Client: My target is a YgjP-like metallopeptidase domain-containing protein from Campylobacterota, and I have a 64-residue minibinder.

Target: MNGILPQYTHIVKPALRHTYLSFDETGNLIIKSPGVSQRYIEQLLLKKANWISRSRKKILQKKGKAPDFAEVSELYYKGVSYPLKMISHKKQRTELCFEEEVFFLFSNRYDTSLFQKHIDRFYKKEAEIYLPKLVERYAQQMLLFPREIRFRKTKRQWGSCSGKNMLSFNTMLMKLPEDVIEYVVVHELAHIRYKHHRKDFWKLVESHMPGYKECIKELHSYTT

Starting design: MSSKVKSLEINSFKTKKSDGDEKEYVFLQINLESGEVIVLSFENRKEAEDAKELVKKLSGLILN

Modelled complex:
Amino acid sequence: MNGILPQYTHIVKPALRHTYLSFDETGNLIIKSPGVSQRYIEQLLLKKANWISRSRKKILQKKGKAPDFAEVSELYYKGVSYPLKMISHKKQRTELCFEEEVFFLFSNRYDTSLFQKHIDRFYKKEAEIYLPKLVERYAQQMLLFPREIRFRKTKRQWGSCSGKNMLSFNTMLMKLPEDVIEYVVVHELAHIRYKHHRKDFWKLVESHMPGYKECIKELHSYTT
Amino acid sequence: MSSKVKSLEINSFKTKKSDGDEKEYVFLQINLESGEVIVLSFENRKEAEDAKELVKKLSGLILN
Repeated sequence: MNGILPQYTHIVKPALRHTYLSFDETGNLIIKSPGVSQRYIEQLLLKKANWISRSRKKILQKKGKAPDFAEVSELYYKGVSYPLKMISHKKQRTELCFEEEVFFLFSNRYDTSLFQKHIDRFYKKEAEIYLPKLVERYAQQMLLFPREIRFRKTKRQWGSCSGKNMLSFNTMLMKLPEDVIEYVVVHELAHIRYKHHRKDFWKLVESHMPGYKECIKELHSYTT
Repeated sequence: MSSKVKSLEINSFKTKKSDGDEKEYVFLQINLESGEVIVLSFENRKEAEDAKELVKKLSGLILN
């Protein structure tokens, strides 16, 4: 085999009928297959090489990844990246504040789990203030009224609408540019009328956000 | 020749914040016979109900 093959993790599951390719959050290729030959895996990787390269590039280029709390850390807020500065203080209470376009994290110990908890709380507080105002505006404009809206951090979705018209918004929406946040609100409100993503759904979204396709592209450049 | 009111609806939704607080967003929707729609926002359901009653009275006055 004369090509450069991507690095991968191979998981054999004898009960599978097909071979599946996926990526984890750091861009590592995962192959789940039945008992197939190594040659088969290598041929598949060569056949899919362009798709693998494009998919990995997309994952590695995403904005808004969780900070690693190194000396140069950042947080996204409303589509802008701001510095995250760690400051030692003697108080036992860890505090996060956002002032003059800088996030300051004050702590008496280095505890990344604790730091992330305060960051998550910041986004949730901001979502609970900002998102209801958008829902009020777009519900009125679209004449589509949810039963209730809720806020939670999730790994895979920016928002959802239940069959009973309960809207749930990911608190990490506050990382996104304002027009992209508005698109997610319009998208979930449109589900009150259409529980699918067929032409009728997109026609409704477009009528309220003509630029929605650009918002989708921008949305895909962010990680939850 | 005047715009007649076809129907009136009160619509609302609630938010449930992490501290347990709830806030209700309330709207009065005024559907006109012309097909036009007017939507008004209110601080609470009582104000929306009072506005709904006022619109009923004014619609009857205009229609007379």

How does the design sit?

Consultant: The binder's first strand runs along a target strand, with Lys14 hydrogen-bonding backbone to backbone with target Ile149. Binder Phe13, Thr15, Tyr25 and Phe27 cover a patch spanning target Pro132, Val135, Glu136, Phe145 and Ile149. On the third strand, binder Val39 and Ser41 hydrogen-bond to target Gln140. Every structure and outcome here is a computer prediction, not a measurement.

Client: What does Lys17→Gly + Tyr25→Asp + Phe27→Val do to target engagement?

Consultant: Predicted engagement is far weaker, with no reliable pose. The mutations strip away the side chain lying against target Glu128 and the rings covering Pro132, Glu136 and Phe145. Asp25 may also repel Glu136.

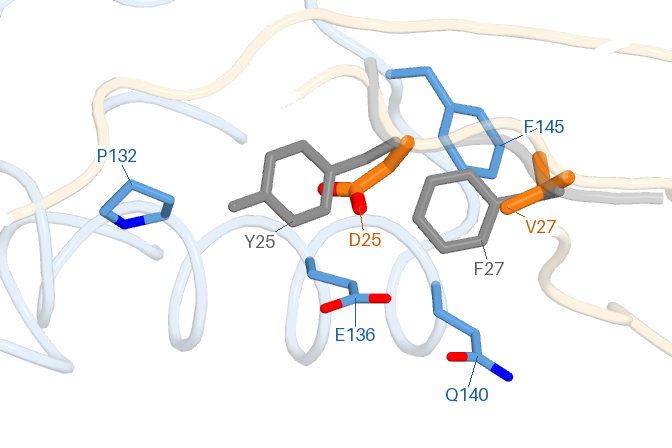
Phe27→Val and Tyr25→Asp overlaid on the earlier pose near target Pro132, Glu136, Gln140 and Phe145, with old side chains gray, new ones orange and target residues blue. Here and below, any dashes link polar atoms that lie close in one sampled model; the text follows the consensus of the predictions, so the two can differ.

Client: How does Ile62→Pro rank against the running best?

Consultant: About level in predicted binding, so the starting design stays. Proline can disrupt a helix, but this position is near the binder's end, and neither residue keeps contact with the target.

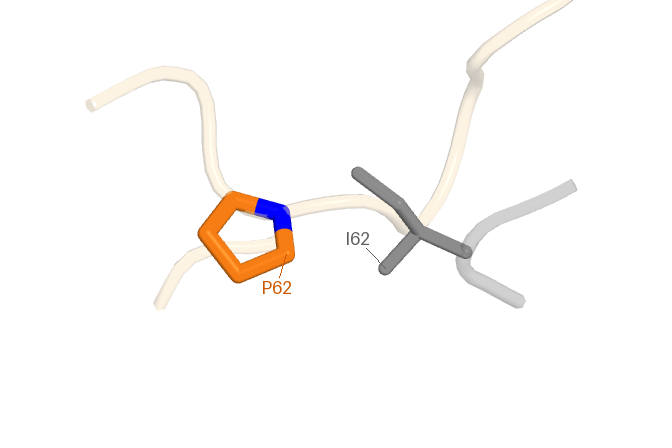
Ile62→Pro, with no target residue close enough to draw.

Client: Asn11→Asp + Ser12→Pro + Leu40→Arg: good idea or bad?

Consultant: Bad; predicted binding drops steeply and no dependable pose emerges. Asp11 would put a charge beside target Phe145, and proline suits strands poorly. Binder Leu40 makes no lasting target contact, so arginine there might disturb the fold instead.

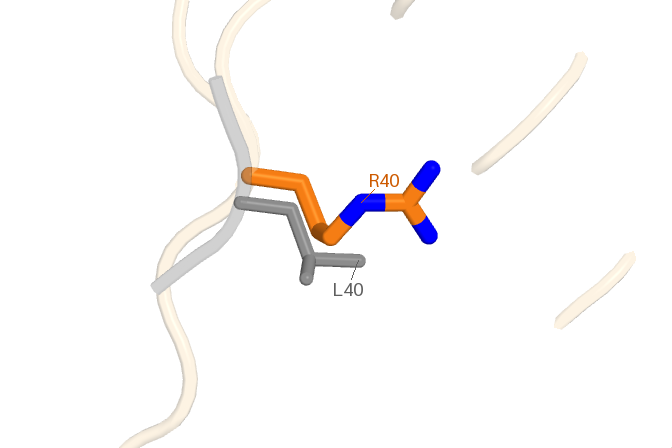
Leu40→Arg overlaid on the earlier pose, with no target residue close enough to draw.

Client: With Asn11→Asp + Ser12→Val + Leu40→Ala, would binding suffer?

Consultant: Yes, severely in the prediction, again without a settled pose. Valine suits strands, so proline cannot explain both results. Both variants carry Asp11 and lose Leu40, and either could be responsible.

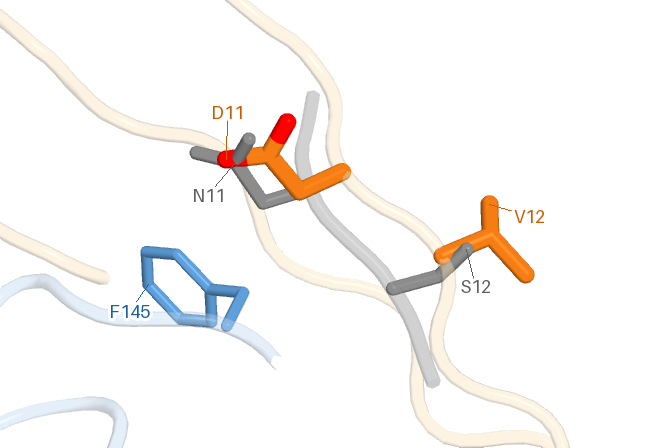
Asn11→Asp and Ser12→Val overlaid on the earlier pose near target Phe145.

Client: What is the effect of Tyr25→Val + Phe27→His?

Consultant: Negative, with a large predicted loss and an uncertain pose. Valine has less reach toward target Pro132 and Glu136, while histidine is smaller and more polar than the ring resting on Phe145. Either could weaken the packing.

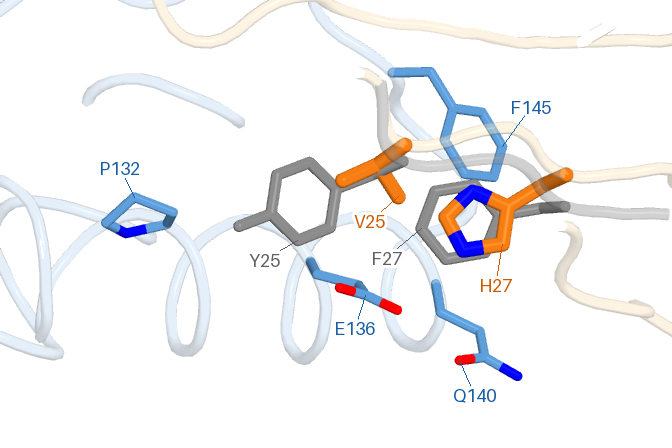
Phe27→His and Tyr25→Val near target Pro132, Glu136, Gln140 and Phe145.

Client: What should I expect from Asn11→His?

Consultant: Probably stronger engagement, and this becomes the running best. Both residues touch target Phe145, but histidine's ring plausibly offers it a broader surface. Binder Phe13 also gains contact with target Arg147.

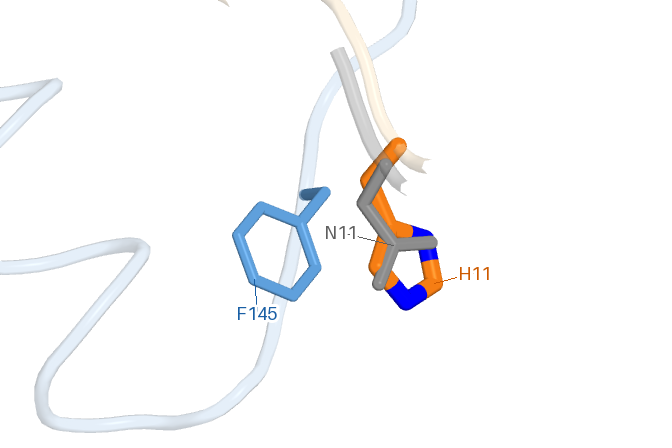
Asn11→His beside target Phe145.

Client: Where does Ser12→Asn + Lys14→Asn + Lys17→Leu rank?

Consultant: Below the running best in predicted binding. Asn12 only grazes the target, Asn14 keeps the backbone bond to Ile149, and Leu17 still meets Glu128, but binder Phe13 loses target Glu136. Asparagine's poor fit to strands, or the loss of positive charge near Glu128, may contribute.

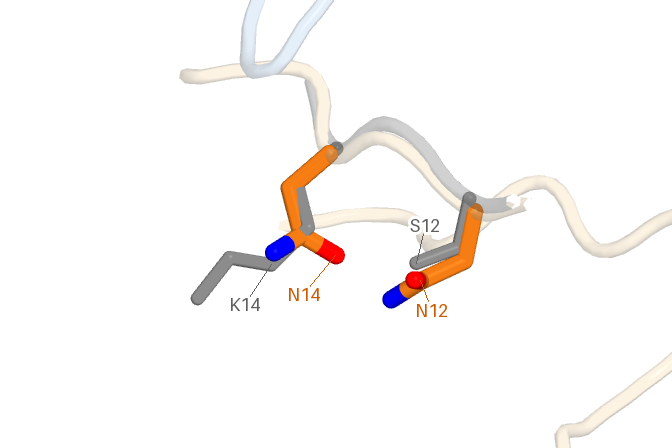
Lys14→Asn and Ser12→Asn, with no target residue close enough to draw.

Client: Is His11→Phe + Phe27→Trp + Val39→Ile a good idea?

Consultant: No, expected binding falls sharply and the pose is unreliable. All three side chains grow around target Phe145 and Gln140, so crowding is plausible, though no single mutation can be blamed.

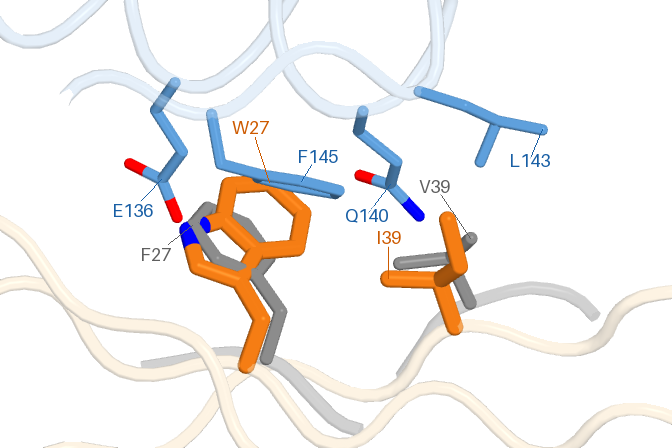
Phe27→Trp and Val39→Ile near target Glu136, Gln140, Leu143 and Phe145.

Client: Would Phe13→Arg + Lys14→Phe + Thr15→Leu hurt binding?

Consultant: Yes, badly by prediction, leaving no trustworthy pose. Arg13 would push a charge among target Val135, Pro146 and Ile149. Leu15 may also be too long for threonine's place against Pro132, Ile149 and Phe151.

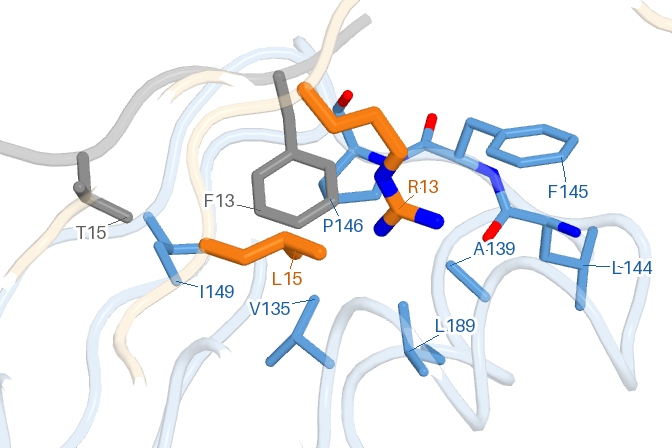
Phe13→Arg and Thr15→Leu overlaid on the earlier pose near target Val135, Phe145, Pro146 and Ile149.

Client: What is the effect of Thr15→Val + Tyr25→Ile + Asn44→Thr?

Consultant: Positive, as predicted, making this the running best. Val15 keeps threonine's shape and contacts but trades a hydroxyl for a methyl, which likely suits its nonpolar neighbours. Ile25 keeps target Glu136 and gives up Pro132, while Thr44 stays off the interface. Binder Lys14 gains a backbone bond to target Arg147, Lys16 reaches Glu148, and Ser41 hydrogen-bonds to Glu136. The credit belongs to the set.

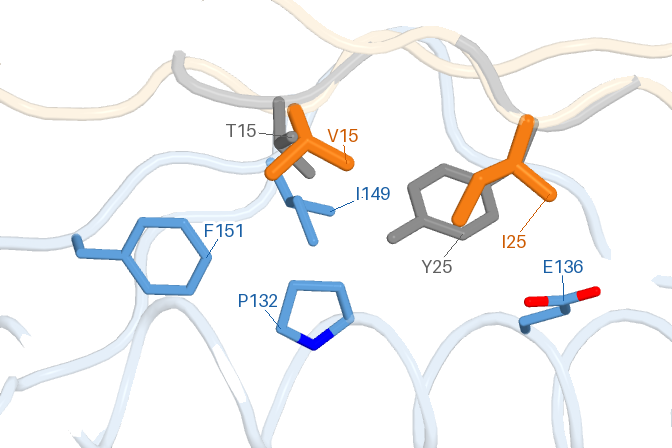
Thr15→Val and Tyr25→Ile near target Pro132, Glu136, Ile149 and Phe151.

Client: How does engagement respond to Val15→Gln + Phe27→Tyr?

Consultant: It is probably far weaker, and the pose is in doubt. Gln15 brings a longer, polar side chain to the greasy spot at target Ile149 and Phe151. Tyr27 adds a hydroxyl that may not fit among Glu136, Gln140 and Phe145.

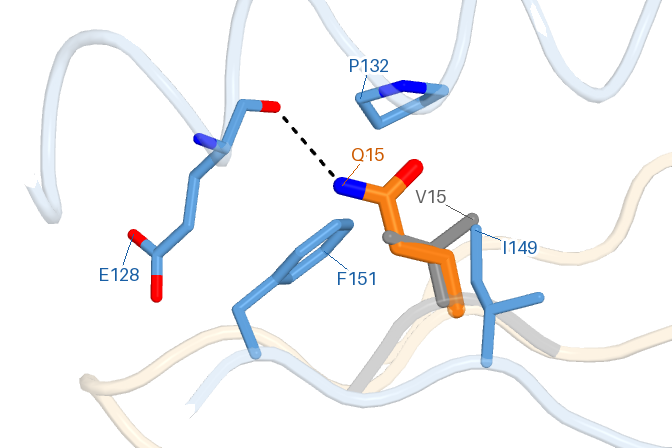
Val15→Gln near target Glu128, Pro132, Ile149 and Phe151.

Client: How does His11→Asn + Lys14→Arg + Val37→Met compare with the running best?

Consultant: Predicted binding is lower, although Arg14 adds a salt bridge to target Glu148 and Met37 still touches Leu143. Asn11 keeps contact with Phe145 but undoes an earlier gain, making it a reasonable suspect.

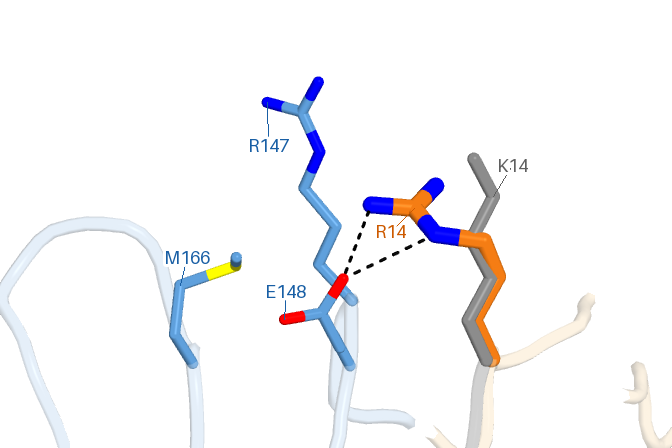
Lys14→Arg near target Arg147, Glu148 and Met166.

Client: Lys14→Arg + Lys16→Tyr + Ser18→Tyr: good or bad for binding?

Consultant: Bad; modelled binding drops. Tyr16 removes a positive charge near target Arg150 while keeping lysine's contacts. However, Arg14 forms no salt bridge this time, and Tyr18 loses serine's side-chain hydrogen bond to target Glu128, which may outweigh that relief.

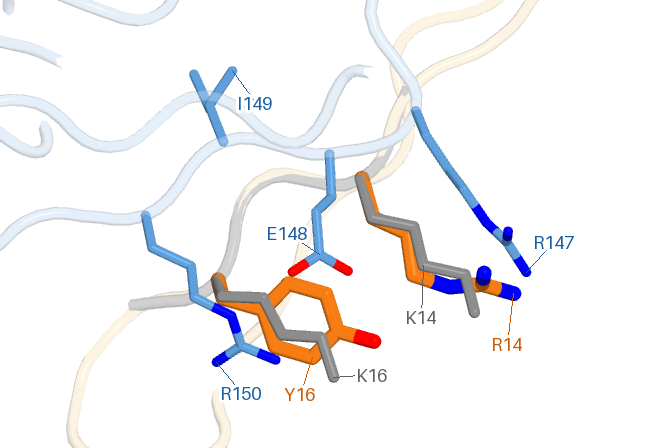
Lys16→Tyr and Lys14→Arg near target Arg147, Glu148, Ile149 and Arg150.

Client: If I make Ser12→Glu + Phe13→Leu, does binding suffer?

Consultant: No, it is predicted to improve, and this becomes the running best. Glu12, like serine, only brushes target Pro146 and Arg147. Leu13 keeps Pro146 and Ile149, adds Glu148, and gives up Val135, Glu136 and Arg147. Binder Val39 loses its backbone bond to target Gln140 but reaches Phe145, and Ser41 hydrogen-bonds to Gln140. The smaller side chain may let the sheet settle more snugly.

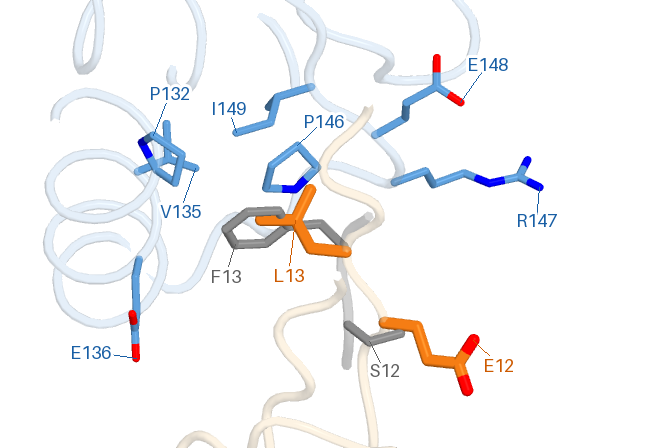
Phe13→Leu and Ser12→Glu near target Val135, Pro146, Arg147, Glu148 and Ile149.

Client: And Leu13→Phe?

Consultant: Negative, with a large predicted drop. The ring regains target Val135 and Arg147, but the binder loses Lys14's contact with Glu148, Val39's with Phe145 and Ser41's bond to Gln140. Glu12 is unchanged, so this isolates leucine's advantage in this design: phenylalanine touches more locally, apparently at the expense of the wider fit.

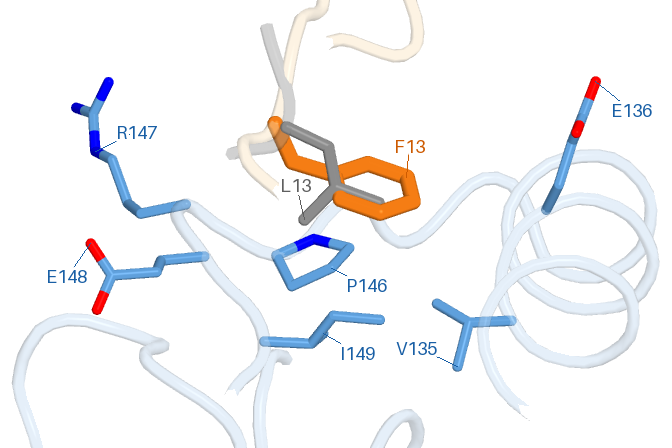
Leu13→Phe near target Val135, Glu136, Pro146, Arg147, Glu148 and Ile149.

Client: What do you predict for Gln29→Phe + Leu40→Ile + Ser41→Asp?

Consultant: Probably much weaker engagement, with no convincing pose. Binder Ser41 hydrogen-bonds to target Glu136 and Gln140, and aspartate there would likely repel the glutamate. Gln29 and Leu40 only skim the target, so their contacts explain little.

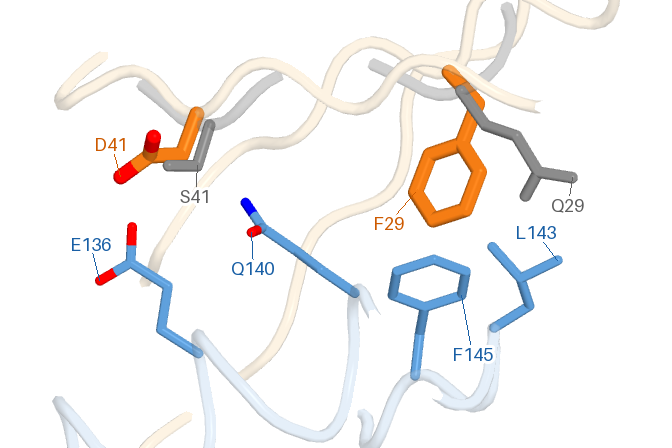
Ser41→Asp and Gln29→Phe overlaid on the earlier pose near target Glu136, Gln140, Leu143 and Phe145.

Client: Where does Val15→Phe + Phe27→Tyr + Val39→Asn rank?

Consultant: Far below the running best in predicted binding, with the pose unresolved. Phe15 may overfill valine's place, Tyr27 again adds a hydroxyl, and Asn39 puts a polar group against target Phe145.

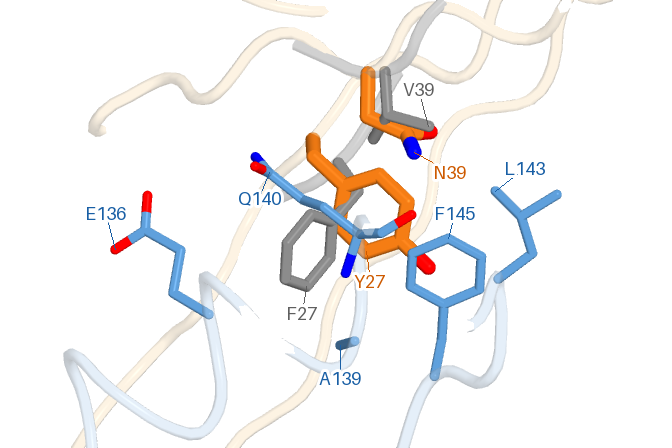
Phe27→Tyr and Val39→Asn overlaid on the earlier pose near target Glu136, Gln140, Leu143 and Phe145.

Client: Which design is best overall?

Consultant: The one carrying Asn11→His + Ser12→Glu + Phe13→Leu + Thr15→Val + Tyr25→Ile + Asn44→Thr. Its predicted binding is far better than the starting design's, and its modelled interface is confident.

Final design: MSSKVKSLEIHELKVKKSDGDEKEIVFLQINLESGEVIVLSFETRKEAEDAKELVKKLSGLILN

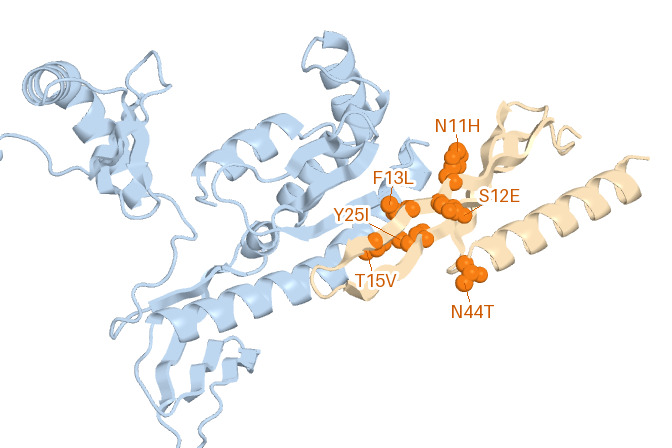
The final complex, with the target pale blue, the binder pale orange and the side chains that differ from the start as orange spheres.

Client: So what does this target want from a binder?

Consultant: The predictions favor a strand paired with target Arg147 and Ile149 through the backbones of binder Lys14 and Lys16. Beside it, they favor modest nonpolar side chains: Leu13 against target Pro146 and Ile149, and Val15 against Pro132, Ile149 and Phe151. Target Phe145 is best served by binder His11, Phe27 and Val39, with Val37 on nearby Leu143 and Ile25 on Glu136. Small hydrogen-bonding residues complete the interface, Ser41 at target Glu136 and Gln140, and Ser18 at Lys124 and Glu128.

The predictions disfavor replacing Phe27, adding bulk or charge at binder positions 13 and 15, and placing aspartate near target Glu136 or Phe145. Only the preferences for His11 over asparagine and Leu13 over phenylalanine rest on single mutations; the rest are inferred from contacts and combined changes.